The site on this ribbon-helix-helix CopG family protein from Lacrimispora poses a problem of mixed chemistry. Its largely helical surface sets acidic, basic and neutral polar side chains among a few hydrophobic ones, so an antibody must cover the nonpolar patches while giving buried polar groups partners to replace water.

Target sequence: MEITKKITIRCPQDRYINLKEKLEKLNMTQSEYLNTLIENDLKDNNVVLNQKELICAISKISTCINHLGENYPEDEDVMKLKEEVRSSWRILS

Starting antibody Fv: VH: QVQLVQSGAEVKKPGSSVKVSCKASGGRFSRYAYGWVRQAPGQGLEWMGVIDLTYGTTDYPQRFQGRVTITADESTATAYMELRSLRSDDTAVYYCARPDSVASGGYLIRYWGQGTLVTVSS VL: DIQMTQSPSSLSASVGDRVTITCRASDMIFGLLNWYQHKPGEAPKLLIYSSSFLKTGVPSRFSGSGSGTDFTLTINNLQPEDFATYYCQQEFSPDGSFGGGTKVEIK

Here is the predicted structure of the unmutated complex.
Amino acid sequence: MEITKKITIRCPQDRYINLKEKLEKLNMTQSEYLNTLIENDLKDNNVVLNQKELICAISKISTCINHLGENYPEDEDVMKLKEEVRSSWRILS
Amino acid sequence: QVQLVQSGAEVKKPGSSVKVSCKASGGRFSRYAYGWVRQAPGQGLEWMGVIDLTYGTTDYPQRFQGRVTITADESTATAYMELRSLRSDDTAVYYCARPDSVASGGYLIRYWGQGTLVTVSS
Amino acid sequence: DIQMTQSPSSLSASVGDRVTITCRASDMIFGLLNWYQHKPGEAPKLLIYSSSFLKTGVPSRFSGSGSGTDFTLTINNLQPEDFATYYCQQEFSPDGSFGGGTKVEIK
């Protein structure tokens, strides 16, 4: 038997109407939606930290490829590396 | 090796539009990005946006969103910048820019055009 | 958008001097910071890319340093051809923000 607690909040009417419209589109109960948001927010520190470390690593790769491009501007492998790193930046944005 | 040659100076009235061209030579036109930077009298350099030919995407700073359109014609190796609803404070020298390395979230500008003076006056 | 704050806005120096120009980003840009030199009547020209790498053909009296949000451009043994306006520019995001510029003038 799962132990649960009830949370009660006051919500402005316009916000409540918008929430109900969104729940209908998502085919979710209010409880399912709000618990998902709470769980994701409680995990946010771990997700944020991983994303910052990833961005840092890709930034360092970018600086190395900028340097390779200066020294080897017509090299096909360098051009491919530029395309792959640029593609990674597009995924992160 | 790479050269960017821009169209000539223009005089425009407020409310009109201007389209500046930038012809690239001395290298491959595709798989690069082409950006635009302007400098108003007594001011610094201001990024206006870019077209990325590798992905077919454009990016504009918020202050230019809706007023600027950057395009390219691969058959003539020419990039274009159109600025609409001109105001007197749009008077500036407009530079075409081509990144040499497109390997980051933004752009490293290696090649610059000679600049195009656009004067907006009544 | 990432704001780039450059200082000083202008400085006066003599030939042979060592000058230092700083650039500060409003958000983390790591090492993705470029420096340009701009002289009146000419197009800007790239000096330093990725914080500290000299573009081919740039004299070694120019150097750059920094990472994260704080960056410097240093000119050792200032020469007459170095009197110009210098701009930093971040390469981290597509908004391509420039600093406000630093005008280096002859004393």

All structures and changes in binding described here are predicted, and none is measured. Numbering runs sequentially along each chain. Antibody residues are marked heavy or light, and unmarked residues belong to the target. Each variant is made from the working design, the best one so far.

## Variant 1: two prolines

Next to the starting design, the heavy G106P + light L32P variant is predicted to bind the target far worse. Originally, the backbone of heavy G106 hydrogen-bonds to R86, and light L32 rests against S59 and W89. The variant cannot be placed reliably on the target. Proline restricts the backbone and removes its amide hydrogen, so either change could distort a contact loop. Neither is kept.

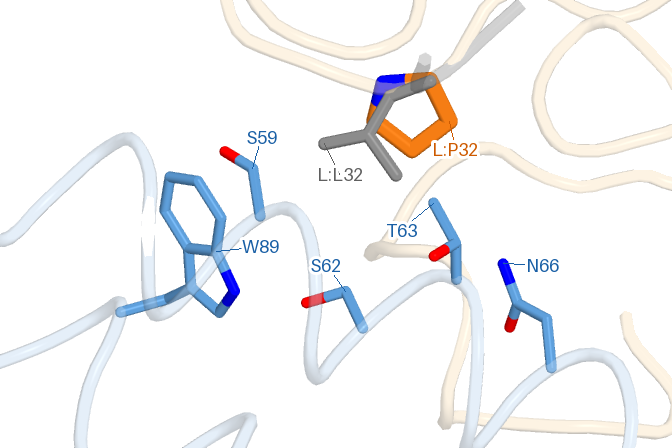
Light L32P overlaid on the earlier pose near S59 and W89, with the old side chain gray, the new one orange and target residues blue. These views use one predicted model apiece and draw its polar contacts as dashes; the text counts only contacts that most of the models share.

## Variant 2: light 50, 53 and 92

In the light S50A + light F53L + light F92N variant, predicted recognition of the target is far poorer. Light S50 normally hydrogen-bonds to N66, light F53 lies against H67, and light F92 covers I55 and W89. Removing a hydroxyl and two rings plausibly weakens all these contacts, though no dependable complex emerges to show which matters most. The starting design stays.

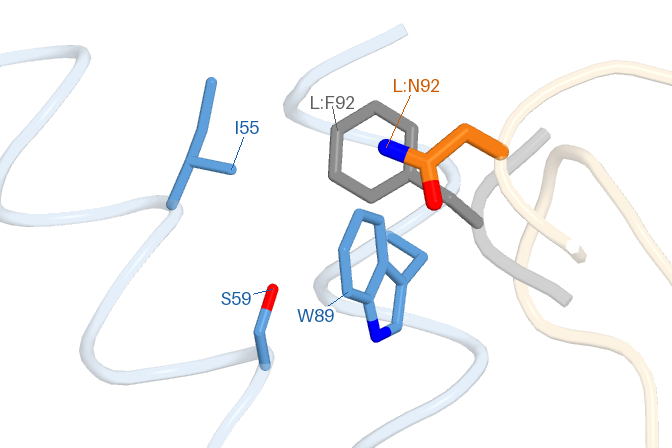
Light F92N overlaid on the earlier pose beside I55, S59 and W89.

## Variant 3: heavy 103 and light 30

The heavy A103T + light F30H variant is predicted to bind the target better. In CDR-H3, heavy A103 touches I65 and K82 and makes a backbone hydrogen bond to S62, whereas the threonine sits against W89. Light H30 keeps the contacts with I55 and S59 and trades C56 for W89.

Elsewhere, salt bridges form from heavy R28 to E76 and from heavy D100 to K82, while heavy Y55 and heavy S104 lose hydrogen bonds. The gain may come from this wider resettling, and neither change can claim it alone. Both enter the working design.

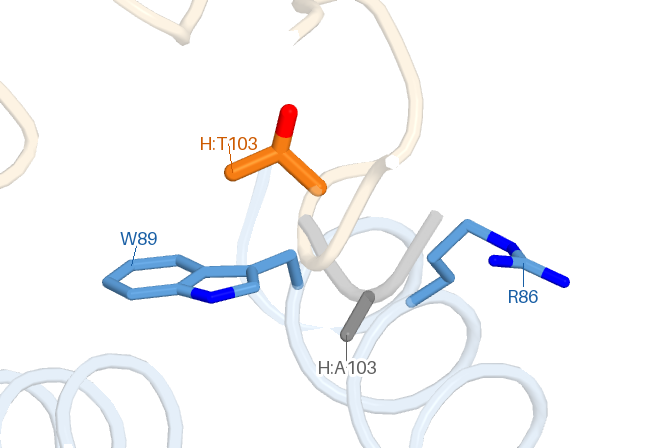
Heavy A103T near R86 and W89, with the old binder overlaid on the new pose.

## Variant 4: valine and glutamate

Heavy T103V + light Y49E may render the antibody far less potent at binding than the working design, according to the prediction. Heavy T103 touches W89, while light Y49, a framework residue, spans N66, H67 and E70 and hydrogen-bonds to H67. The new contacts are uncertain, but glutamate lacks the ring and could repel E70. Both changes are dropped.

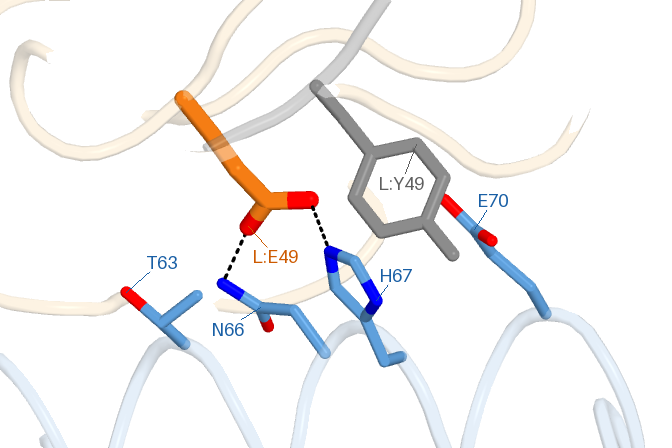
Light Y49E beside N66, H67 and E70.

## Variant 5: glutamate and serine

Swap in heavy T103E + light Y49S and the antibody ends up a far weaker predicted binder, with no well-defined position on the target. Serine is probably too short to replace light Y49 across N66, H67 and E70, and glutamate puts a charge where heavy T103 meets W89. The working design is unchanged.

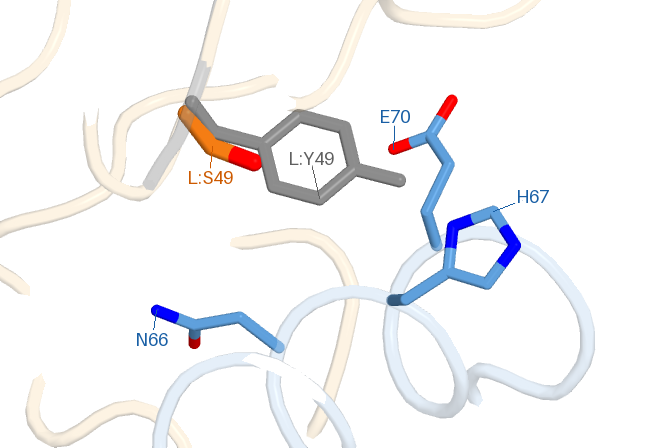
Light Y49S overlaid on the earlier pose near N66, H67 and E70.

## Variant 6: heavy 108 and light 92

Next to the working design, the heavy L108P + light F92L variant is expected to bind far worse. Heavy L108 ordinarily leans on N66 and light F92 on W89, but the variant's arrangement is unresolved. Proline may bend CDR-H3, and leucine may cover the tryptophan less well than a flat ring does. Neither carries forward.

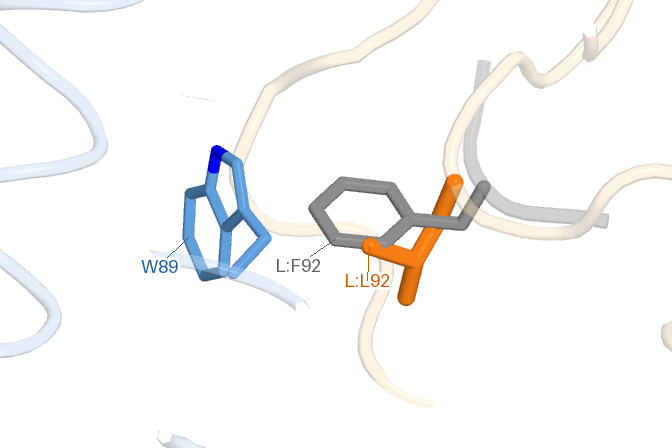
Light F92L overlaid on the earlier pose next to W89.

## Variant 7: heavy 103 and 108

In the heavy T103V + heavy L108I variant, computed recognition is much poorer. The antibody shifts, with heavy V103 touching N66 and K82 and making backbone hydrogen bonds to S62 and W89. Heavy I108 still meets N66. CDR-H2 gains contacts with R86, but heavy Y32 loses E74 and M79. Both changes roughly preserve size, which suggests that this loop is sensitive to polarity or branching. They are discarded.

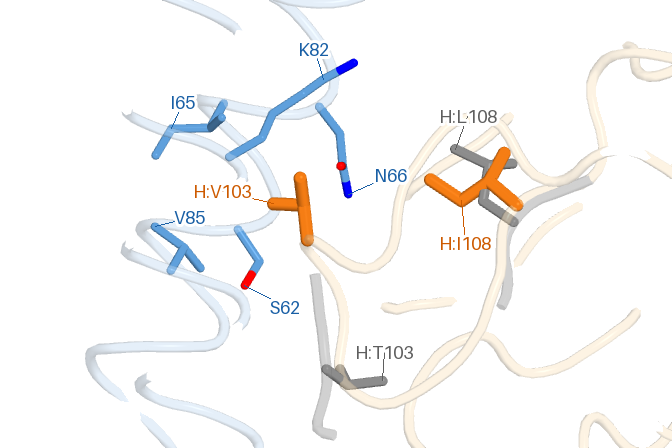
Heavy T103V + heavy L108I near S62, N66 and K82, with the old binder overlaid on the new pose.

## Variant 8: heavy 31 and 55

The heavy R31Y + heavy Y55F variant binds the target better in the model. Heavy 31 gives up a salt bridge to E76, keeps M79 and adds contact with E74. Heavy Y55 only grazes E83 and R86, whereas phenylalanine settles against E83. Heavy R28 also moves from E76 to E74. Ring packing may suit this edge better than salt bridges, which compete with water when exposed. Both changes join the working design, their separate contributions unknown.

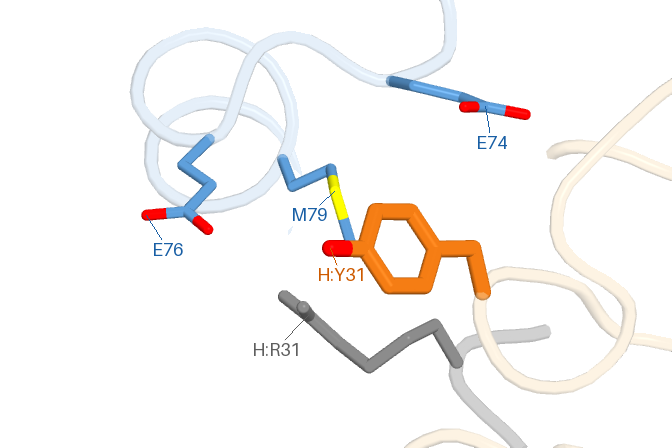
Heavy R31Y among E74, E76 and M79.

## Variant 9: heavy 31, 55 and 103

Heavy Y31R + heavy F55Y + heavy T103A is predicted to leave the antibody far less potent at binding than the working design. These reversions give heavy R31 salt bridges to E76 and E83, return heavy Y55 to R86 and R90, and shift heavy 103 from W89 back to S62, I65 and K82. Heavy 28, 31 and 32 all stop packing against E74, a loss the salt bridges apparently cannot offset. The reversions are not kept.

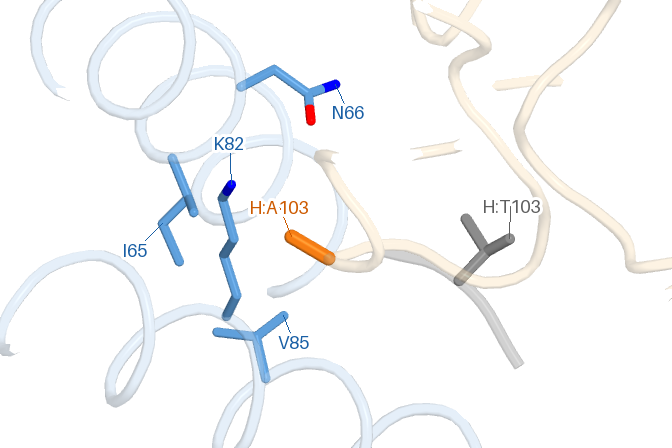
Heavy T103A near I65 and K82, with the old binder overlaid on the new pose.

## Variant 10: heavy 104 and light 53

Swap in heavy S104L + light F53Y and the antibody is predicted to bind about as well as the working design. Heavy 104 still touches W89 and R90, and light 53 still touches T63 and H67. There seems to be room for the larger side chain and the added hydroxyl, but neither finds a new partner. The working design stays as it is.

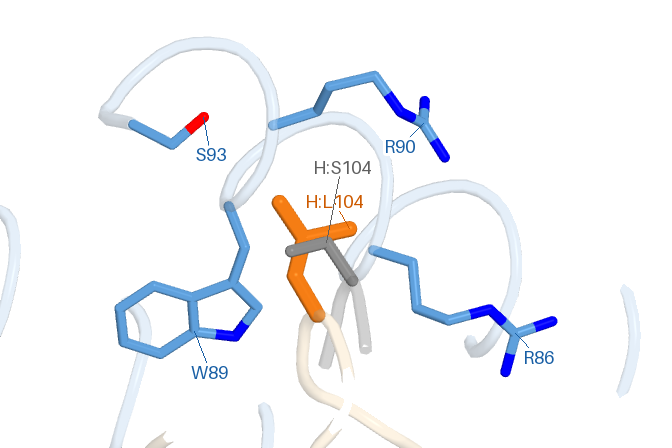
Heavy S104L beside R86, W89 and R90.

## Variant 11: heavy 104 and light 91

Next to the working design, the heavy S104V + light E91S variant has far worse modelled binding and no trustworthy docked structure. Serine may be too short to keep the hydrogen bond from light E91 to N66. Valine, which branches closer to the backbone than leucine, could also disturb heavy 104 beside W89 and R90. Neither is retained.

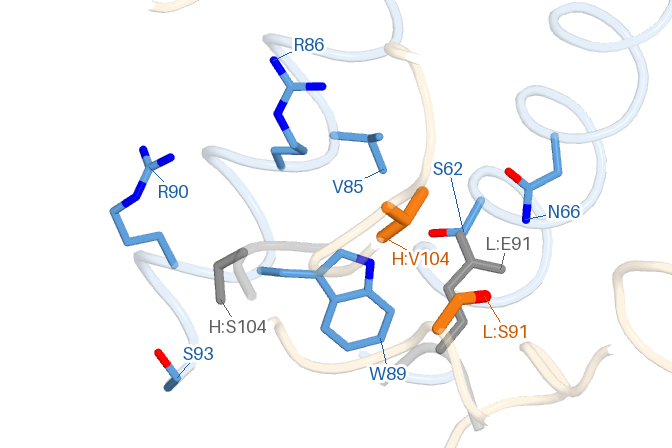
Heavy S104V + light E91S overlaid on the earlier pose near N66, W89 and R90.

## Variant 12: heavy 55, light 32 and 49

In the heavy F55L + light L32T + light Y49R variant, predicted recognition is far poorer. Beforehand, heavy F55 contacts E83, light L32 merely brushes S62, T63 and N66, and light Y49 covers N66, H67 and E70. Losing the two rings is a plausible cause even though arginine could pair with E70, but the new geometry is too uncertain to tell. All three changes are dropped.

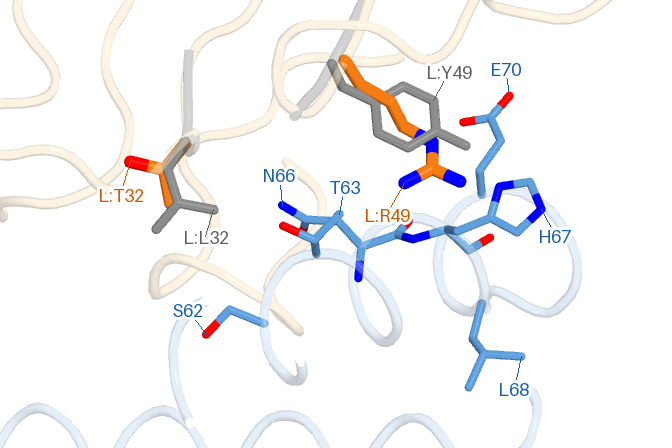
Light Y49R + light L32T overlaid on the earlier pose near T63, N66, H67 and E70.

## Variant 13: three charged side chains

The heavy D100E + light H30K + light T56D variant is expected to bind far worse, and its placement is unclear. A longer acid could misalign the salt bridge from heavy D100 to K82. Lysine brings charge to the contact of light 30 with I55 and W89, and aspartate may repel E70, the hydrogen-bond partner of light T56. None is adopted.

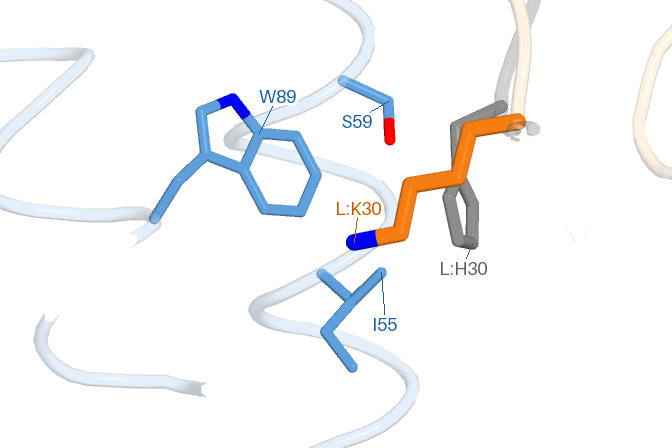
Light H30K overlaid on the earlier pose beside I55, S59 and W89.

## Variant 14: heavy 32 and light 56

Heavy Y32A + light T56L may make the antibody far less potent at binding than the working design, as computed. Heavy Y32 lies against P73 and E74 and hydrogen-bonds to E74, while alanine makes no lasting contact. Heavy R28 and heavy Y31 also lose interactions with E74, so the ring may support its neighbours. Light L56 touches E70 and keeps the backbone hydrogen bond, but lacks the one made by threonine's hydroxyl. Both changes are set aside.

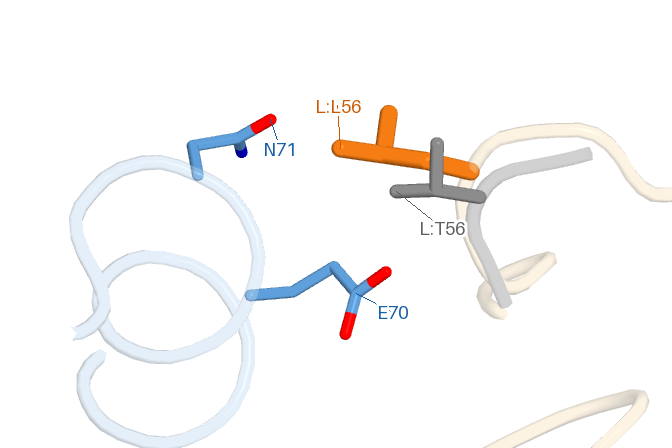
Light T56L next to E70 and N71.

## Variant 15: heavy 28 and light 50

Swap in heavy R28S + light S50D and the result is a far weaker predicted binder. Heavy 28 loses its packing and backbone hydrogen bond with E74. Light D50 preserves the contact with T63 and the hydrogen bond to N66, while CDR-H3 loses contacts with G69, V85 and R90. The cost may lie in releasing E74, in burying a charge, or both. The working design stands.

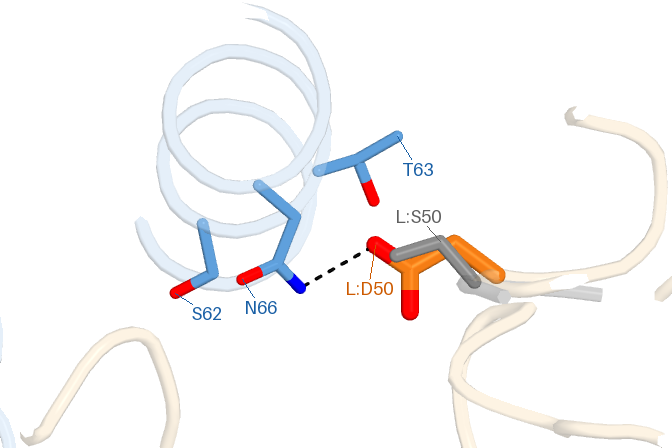
Light S50D beside S62, T63 and N66.

## Variant 16: heavy 32 and 99, light 30

Next to the working design, the heavy Y32F + heavy P99A + light H30F variant is predicted to bind better. Heavy F32 stays against P73 and E74 without tyrosine's hydrogen bond. Light F30, the starting residue, keeps I55 and exchanges W89 for S59.

Heavy 99 has no persistent target contact before or after, but removing proline may let CDR-H3 relax. Consistent with that, hydrogen bonds appear from heavy S101 to R86 and from the heavy V102 backbone to S62. Heavy Y31 also gains one to E76. All three changes carry forward and share the credit.

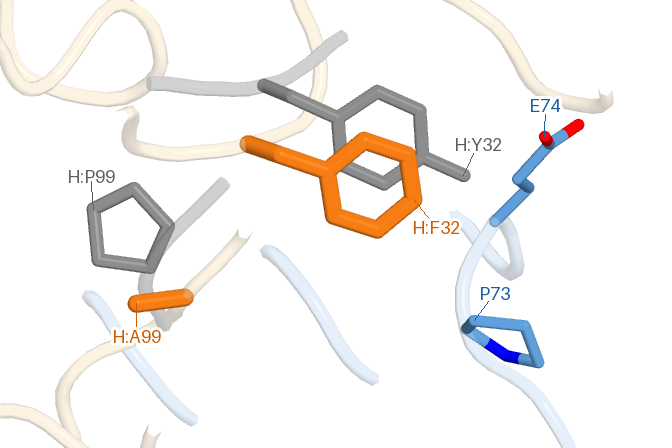
Heavy Y32F + heavy P99A with P73 and E74.

## Variant 17: heavy 32, 52 and 110

In the heavy F32L + heavy D52N + heavy R110N variant, modelled recognition is far poorer, and no reliable complex forms. Heavy R110 normally touches G69, hydrogen-bonds to the N66 backbone and forms a salt bridge with E70, a role that short, neutral asparagine is unlikely to fill. Heavy 32 also loses its ring against P73 and E74, whereas heavy D52 has only a faint contact with R86 to lose. None is kept.

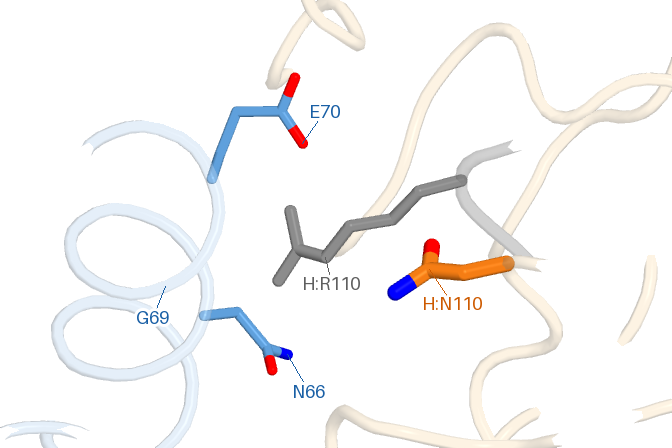
Heavy R110N near N66, G69 and E70.

## The resulting design

The best design overall is variant 16, predicted to bind far better than the start. It carries heavy R31Y + heavy Y32F + heavy Y55F + heavy P99A + heavy A103T, with the light chain back at its starting sequence.

Final sequence: VH: QVQLVQSGAEVKKPGSSVKVSCKASGGRFSYFAYGWVRQAPGQGLEWMGVIDLTFGTTDYPQRFQGRVTITADESTATAYMELRSLRSDDTAVYYCARADSVTSGGYLIRYWGQGTLVTVSS VL: DIQMTQSPSSLSASVGDRVTITCRASDMIFGLLNWYQHKPGEAPKLLIYSSSFLKTGVPSRFSGSGSGTDFTLTINNLQPEDFATYYCQQEFSPDGSFGGGTKVEIK

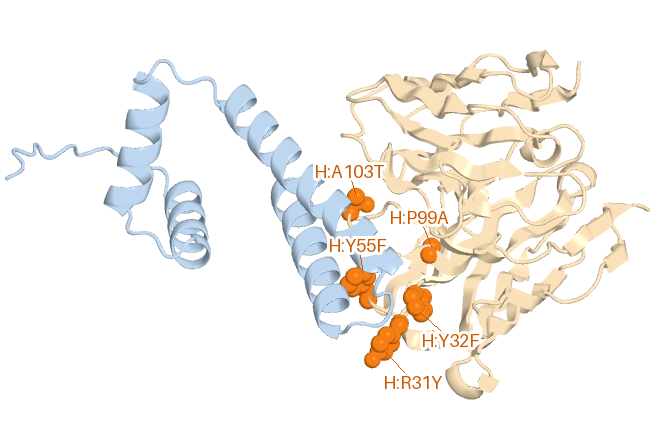
The whole final complex, with the target pale blue, the binder pale orange and side chains that differ from the start as orange spheres.

## What this target wants

Because every variant combines changes, preferences at single positions are inferences. The predictions favor a polar network around N66 and E70, supplied by hydroxyls at light 50 and 56, glutamate at light 91 and positive charges at heavy 110 and light 55. Tyrosine at light 49 and leucine at heavy 108 provide packing there, and aspartate at heavy 100 pairs with K82.

Around this centre, the predictions favor aromatic rings: heavy 31 and 32 over P73, E74 and M79, heavy 55 against E83, light 53 against H67, light 30 on I55 and light 92 on W89. Arginine at heavy 28 helps hold E74. CDR-H3 fares best with alanine at heavy 99 and threonine at heavy 103, its backbone hydrogen-bonding to S62, R86 and W89 in the final model. Leucine at heavy 104 and tyrosine at light 53 are tolerated together.

The predictions argue against new prolines in contact loops, removing rings at light 49, light 92 or heavy 32, shortening the partners of N66 and E70, and placing acids beside E70. They also give no support to gaining peripheral salt bridges at the expense of packing around E74.